Designing a minibinder against a ribonuclease H-like protein

The target is a ribonuclease H-like domain-containing protein from Alphaproteobacteria, and the sequence used may be just one domain of it. Its binding site consists of strands and nearby loops bearing aromatic, aliphatic and acidic side chains.

Target sequence: MPAPQPGDLFYDIEGDPHYEGGLEYLHGVWFDGQFKAFWAHDHGAEARALADLLEFFRQRLAACPEARIYHYAPYEITALRRLTAQYGIGEAFLDRLLRCLSSEHLAQIAA

The starting design is a 72-residue minibinder that meets this site with its second and third helices.

Starting sequence: NELYEELKKILDDIIESIRKKYKDAFKVLRAAMKGFRSLYPIARKYLSEEDLKKFKDFFTEKLQEIAKRASQ

All structures and binding effects here come from computation, not measurement. Every mutation is in the binder, and each mutant is built from and compared with the incumbent, the best design so far.

1. Do K34T and K68S make this design a weaker binder of the target? Prediction: No, binding is about the same, and the starting design remains the incumbent. On helix 2, Lys34 forms a salt bridge with the target's Glu14, which the short, neutral threonine only grazes. On helix 3, residue 68 keeps its hydrogen bond to the target's Gly33, a backbone-to-backbone link that serine makes too. Neither lysine side chain seems essential.

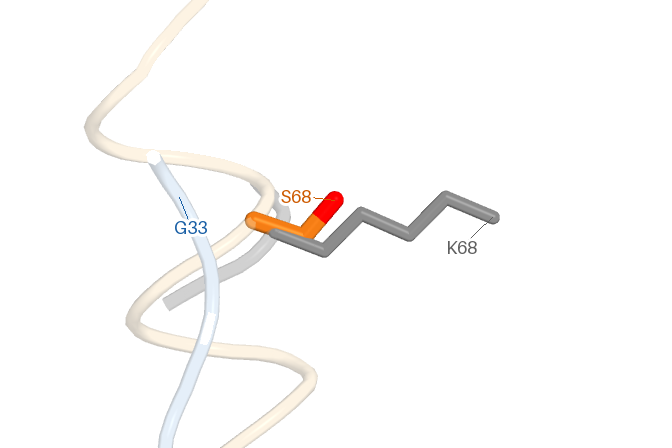
K68S beside the target's Gly33, with the old side chain gray, the new one orange and target residues blue. Each close-up shows one of several predicted models, with close polar atoms joined by dashes; some don't hold up in repeat predictions, and the text doesn't count them.

2. Is the M33R mutant worse at binding than the incumbent? Prediction: Yes, far worse, and it is dropped. Met33, on helix 2, lies against the target's Asp12, Ile13, Glu14, Leu26 and Gly28. The mutant has no reliably modelled placement, so its contacts are unknown. A plausible inference is that this partly nonpolar spot suits a flexible, uncharged side chain better than a bulky charged one.

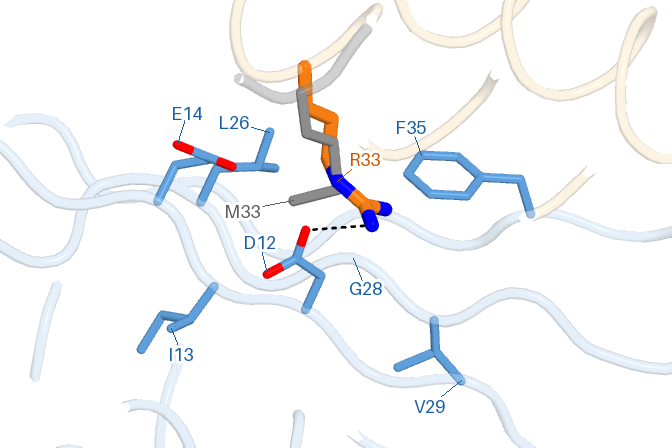
M33R among the target's Asp12, Ile13, Glu14, Leu26 and Gly28.

3. Does the F36R mutant show enhanced affinity over the incumbent? Prediction: No, greatly diminished, so the incumbent stays. Phe36, on helix 2, rests against the target's Tyr25 and Trp39, whereas arginine finds no lasting partner. The binder's Tyr40 also loses hold of the target's His41. New salt bridges, from binder Lys34 and Arg44 to target Asp12 and Asp16 respectively, apparently cannot replace the aromatic packing.

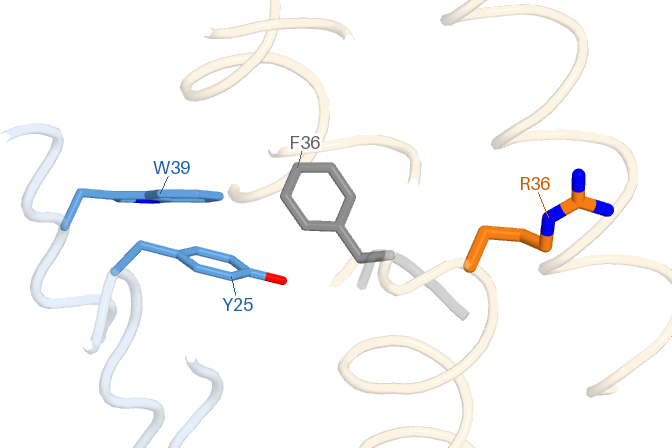
F36R next to the target's Tyr25 and Trp39.

4. Do Y40V and K68Q weaken binding to the target? Prediction: Yes, binding is weaker, and neither is kept. Tyr40, on helix 2, touches the target's Tyr25, Trp39 and His41 and hydrogen-bonds to the histidine; the smaller valine reaches only Tyr25. The binder's Arg44 also trades its hydrogen bonds for a salt bridge. Since Gln68 retains the backbone bond to the target's Gly33, the missing ring is the likelier cause, though the paired mutations leave that unproven.

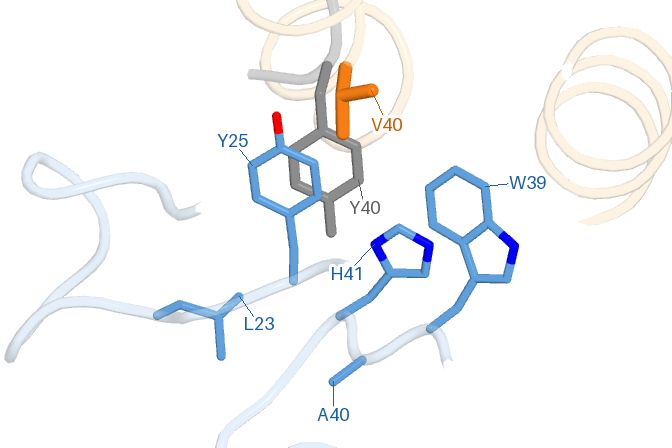
Y40V with the target's Leu23, Tyr25, Trp39 and His41.

5. Is the K53I mutant worse at binding than the incumbent? Prediction: No, they're comparable, and the incumbent stands. Neither lysine nor isoleucine at this helix 3 position keeps in touch with the target, which probably explains the tolerance. Elsewhere, the binder's Arg44 swaps hydrogen bonds to the target's Tyr19 and His41 backbone for a salt bridge with its Asp16, at no evident cost.

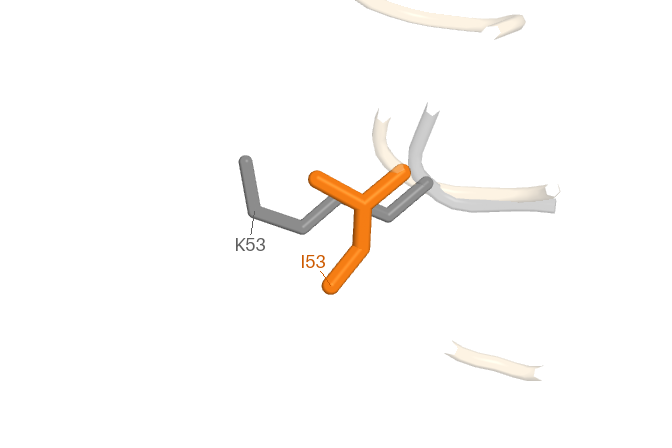
K53I, with no target residue near enough to be drawn.

6. Does the mutant carrying L52I and L63F show enhanced affinity over the incumbent? Prediction: No, diminished, and it is set aside. Both positions are on helix 3. Leu52 leans on the target's His41, a contact that the differently branched isoleucine loses. Phe63 meets the target's Phe35 as leucine does, but that target ring gains the binder's Phe59 as a partner and loses Thr60. Either the lost contact or this reshuffling could be responsible.

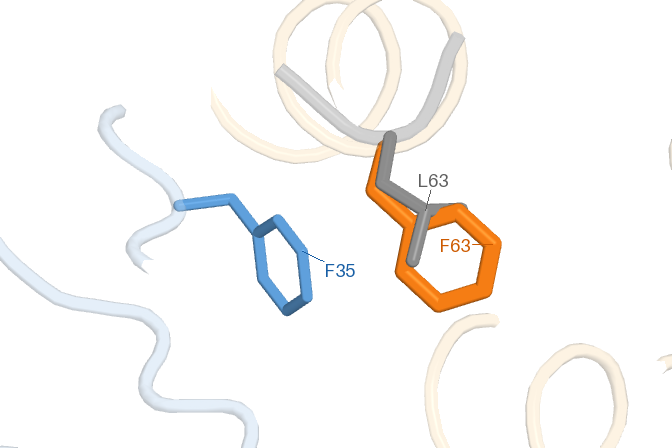
L63F beside the target's Phe35.

7. Does Y40F make the design a weaker binder? Prediction: No, binding is essentially unchanged, and Tyr40 stays. Phenylalanine still lies against the target's Tyr25 and Trp39 but, lacking the hydroxyl, gives up both the hydrogen bond and the packing with its His41. Taken with the valine mutant, this suggests that the aromatic ring matters more here than the hydroxyl.

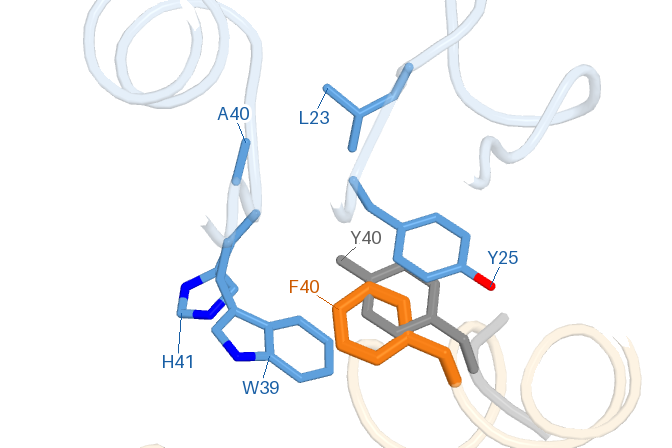
Y40F with the target's Leu23, Tyr25, Trp39 and His41.

8. Is the mutant with K34R and L63W worse at binding than the incumbent? Prediction: Yes, far worse, and it is discarded. In the incumbent, Lys34 pairs with the target's Glu14 and Leu63 sits against the target's Phe35. The mutant cannot be positioned with confidence, so no new contacts explain the result. Arginine preserves the charge while tryptophan adds much bulk, making crowding at position 63 a reasonable guess, but neither mutation is tested alone.

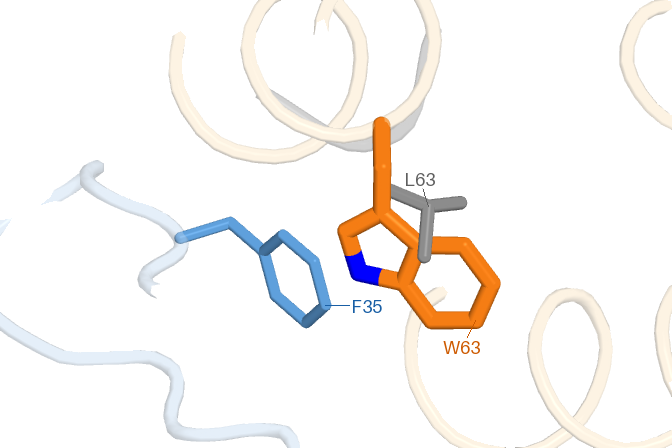
L63W beside the target's Phe35.

9. Does the mutant with D24N and R30N show enhanced affinity over the incumbent? Prediction: Yes, enhanced, and it becomes the incumbent, carrying both mutations forward. Binder residue 24, in a loop, has no persistent target contact before or after. On helix 2, Asn30 keeps arginine's contact with the target's Tyr72 and adds a hydrogen bond to the target's Asp12. A compact amide may fit better beside this acid, although an indirect benefit from removing the charge of Asp24 cannot be excluded.

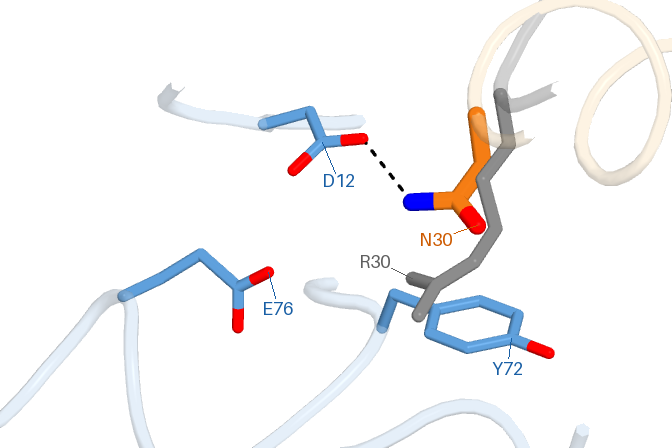
R30N with the target's Asp12, Tyr72 and Glu76.

10. Does K56G make the design a weaker binder of the target? Prediction: No, a stronger one, and this mutant takes over as incumbent. Lys56, on helix 3, lies along the target's Trp39 and hydrogen-bonds to its His41, while glycine merely brushes Trp39. The binder's Thr60 gains contact with the target's Ala37, and its Met33 loses the target's Gly28. The contacts alone do not explain the gain; perhaps removing a long side chain lets the helix settle more comfortably.

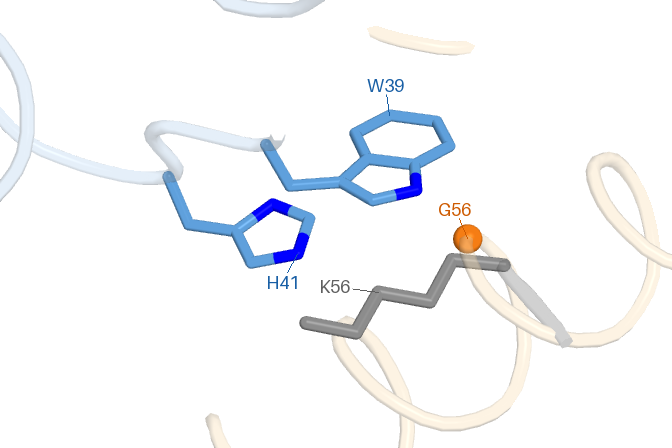
K56G near the target's Trp39 and His41.

11. Is the M33R mutant, built on this new incumbent, worse at binding? Prediction: Yes, worse, so Met33 stays. Arginine forms salt bridges with the target's Asp12 and Glu14 but lacks methionine's contacts with the target's Ile13 and Leu26. The binder's Asn30 loses the target's Asp12 and Tyr72, and its Phe26 loses a backbone hydrogen bond to that tyrosine. Charge pairing seems a poor exchange for nonpolar packing and undisturbed neighbors.

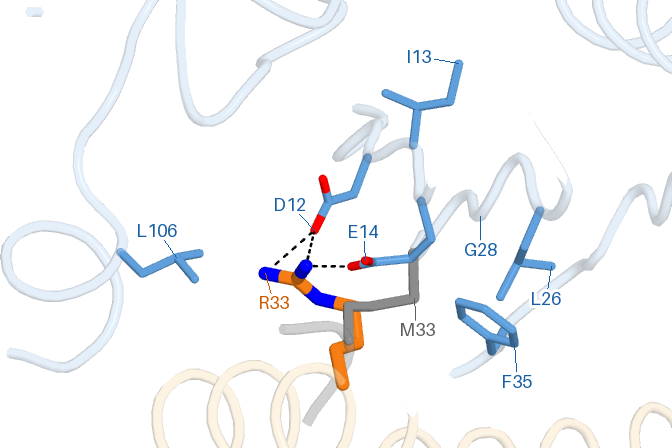
M33R with the target's Asp12, Ile13, Glu14, Leu26 and Phe35.

12. Does the mutant with K27N and L63M show enhanced affinity over the incumbent? Prediction: No, comparable, and neither mutation is adopted. Binder position 27, on helix 2, has no stable target partner in either form. Met63 keeps leucine's contact with the target's Phe35, plausibly because it is nonpolar and similar in size. The hydrogen bond from binder Asn30 to target Asp12 disappears without a clear penalty, a caution against crediting it for the gain in mutant 9.

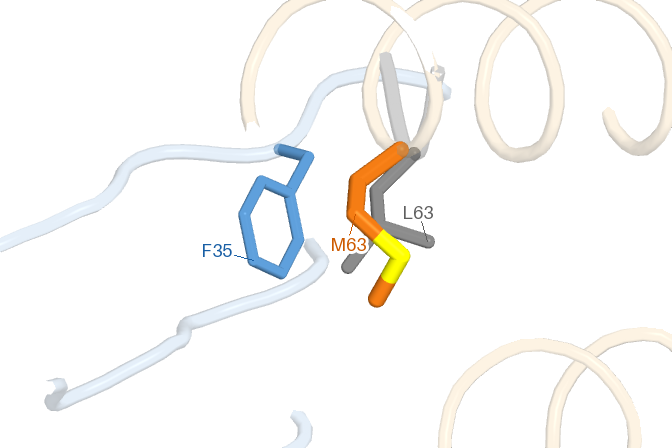
L63M beside the target's Phe35.

13. Do M33R and P41L weaken binding to the target? Prediction: Yes, binding is weaker, and the incumbent holds. Arg33 again pairs with the target's Asp12 and Glu14 at the expense of its Ile13 and Leu26. Further along helix 2, Leu41 touches the target's Asp16 just as proline does. Binder Arg37 gains a hydrogen bond to the backbone of target Gly15, but binder Ala25 and Phe36 lose target Trp30 and Tyr25 respectively. The outcome resembles M33R alone, so P41L appears to offer no rescue.

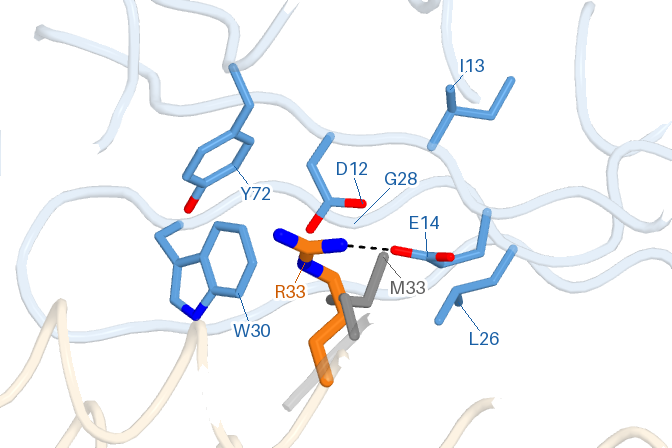
M33R with the target's Asp12, Ile13, Glu14, Leu26, Trp30 and Tyr72.

14. Is the mutant with L29I and E49K worse at binding than the incumbent? Prediction: No, they're comparable, and the incumbent is retained. On helix 2, Ile29 preserves leucine's contact with the target's Trp30 and also reaches its Phe35, while binder Phe26 loses its backbone hydrogen bond to target Tyr72. Position 49, on helix 3, engages the target with neither charge. The added packing brings no evident net benefit.

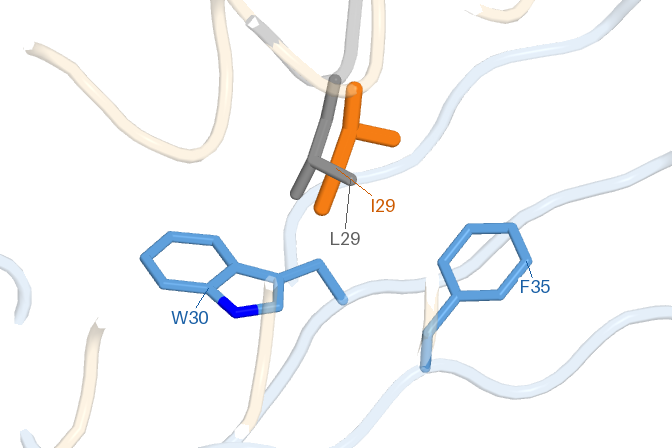
L29I near the target's Trp30 and Phe35.

15. Does the mutant combining M33R and F36R show enhanced affinity over the incumbent? Prediction: No, greatly diminished, and it is dropped. Arg33 forms a salt bridge with the target's Asp12 and a hydrogen bond to its Ile13 backbone, but methionine's packing against target Ile13 and Leu26 is gone. Arg36 abandons the target's Tyr25 and Trp39. Each mutation is also unfavorable alone, supporting the inference that both positions need nonpolar side chains.

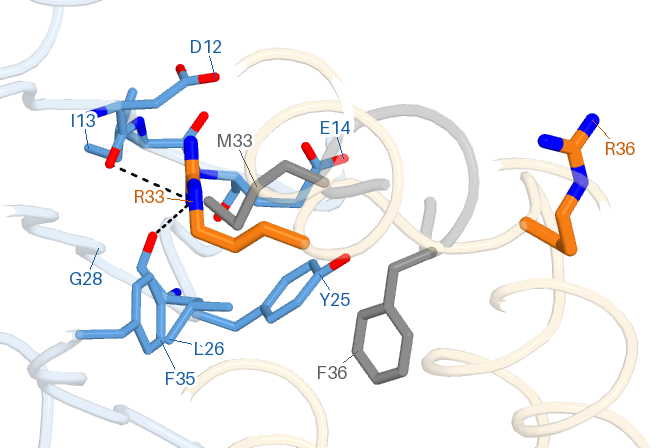
M33R and F36R with the target's Asp12, Ile13, Glu14, Tyr25 and Leu26.

16. Do G56E and A70L make the design a weaker binder? Prediction: Yes, far weaker, and neither is kept. On helix 3, Glu56 meets the target's Trp39 more fully than glycine does and hydrogen-bonds to its His41, yet binder Thr60 loses target Ala37 and a hydrogen bond to Trp39. Leu70 loses alanine's contact with the target's Trp30. Larger side chains may keep this helix from seating closely, though the two mutations' effects cannot be separated.

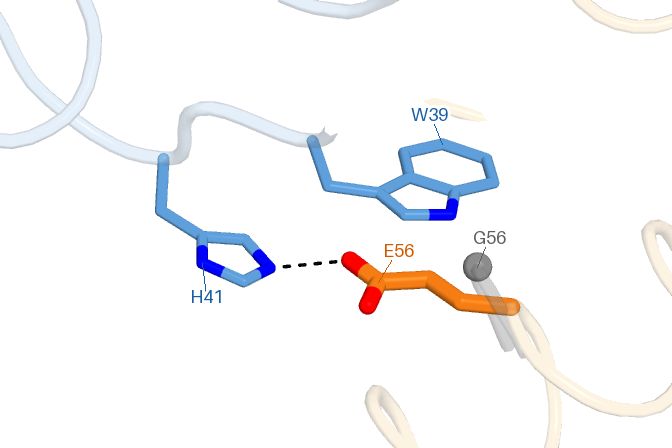
G56E near the target's Trp39 and His41.

The best design overall is mutant 10, carrying D24N, R30N and K56G. It is predicted to bind better than the starting design, and its interface is modelled with confidence.

Final sequence: NELYEELKKILDDIIESIRKKYKNAFKVLNAAMKGFRSLYPIARKYLSEEDLKKFGDFFTEKLQEIAKRASQ

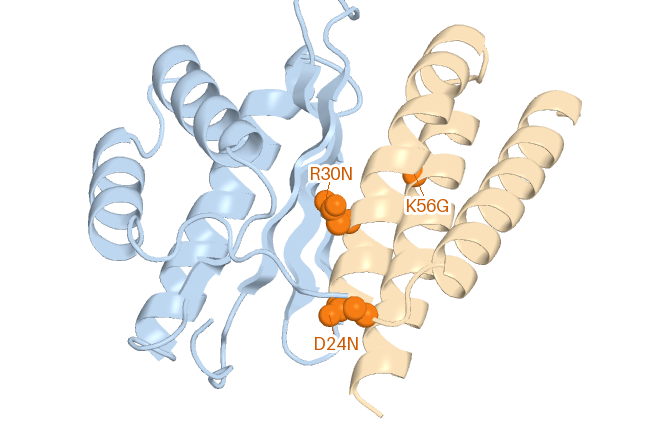
The whole final complex, with the target pale blue, the binder pale orange and side chains that differ from the start as orange spheres.

What does this target want from a binder? On helix 2, the predictions favor a nonpolar face: methionine at 33 against the target's Ile13 and Leu26, and aromatic rings at 36 and 40 against its Tyr25 and Trp39, with the hydroxyl at 40 optional. Binder Phe26 and either leucine or isoleucine at 29 cover the target's Trp30. Asparagine is favored at 30, though tested only together with asparagine at 24.

On helix 3, the predictions favor glycine at 56 and leucine or methionine at 63, facing the target's Phe35. The binder's Leu52 and Ala70 seem worth keeping, on the evidence of paired mutations. Its Phe59, Thr60, Gln64 and Ala67 add modelled packing, while Arg37 and Arg44 on helix 2 pair with the target's Glu14 and Asp16, but none of these is tested by mutation.

The predictions disfavor arginine at 33 or 36, even when new salt bridges form, and, less certainly, aromatic bulk at 63 and larger side chains at 56 or 70. Overall, they favor preserving close nonpolar packing over adding polar contacts.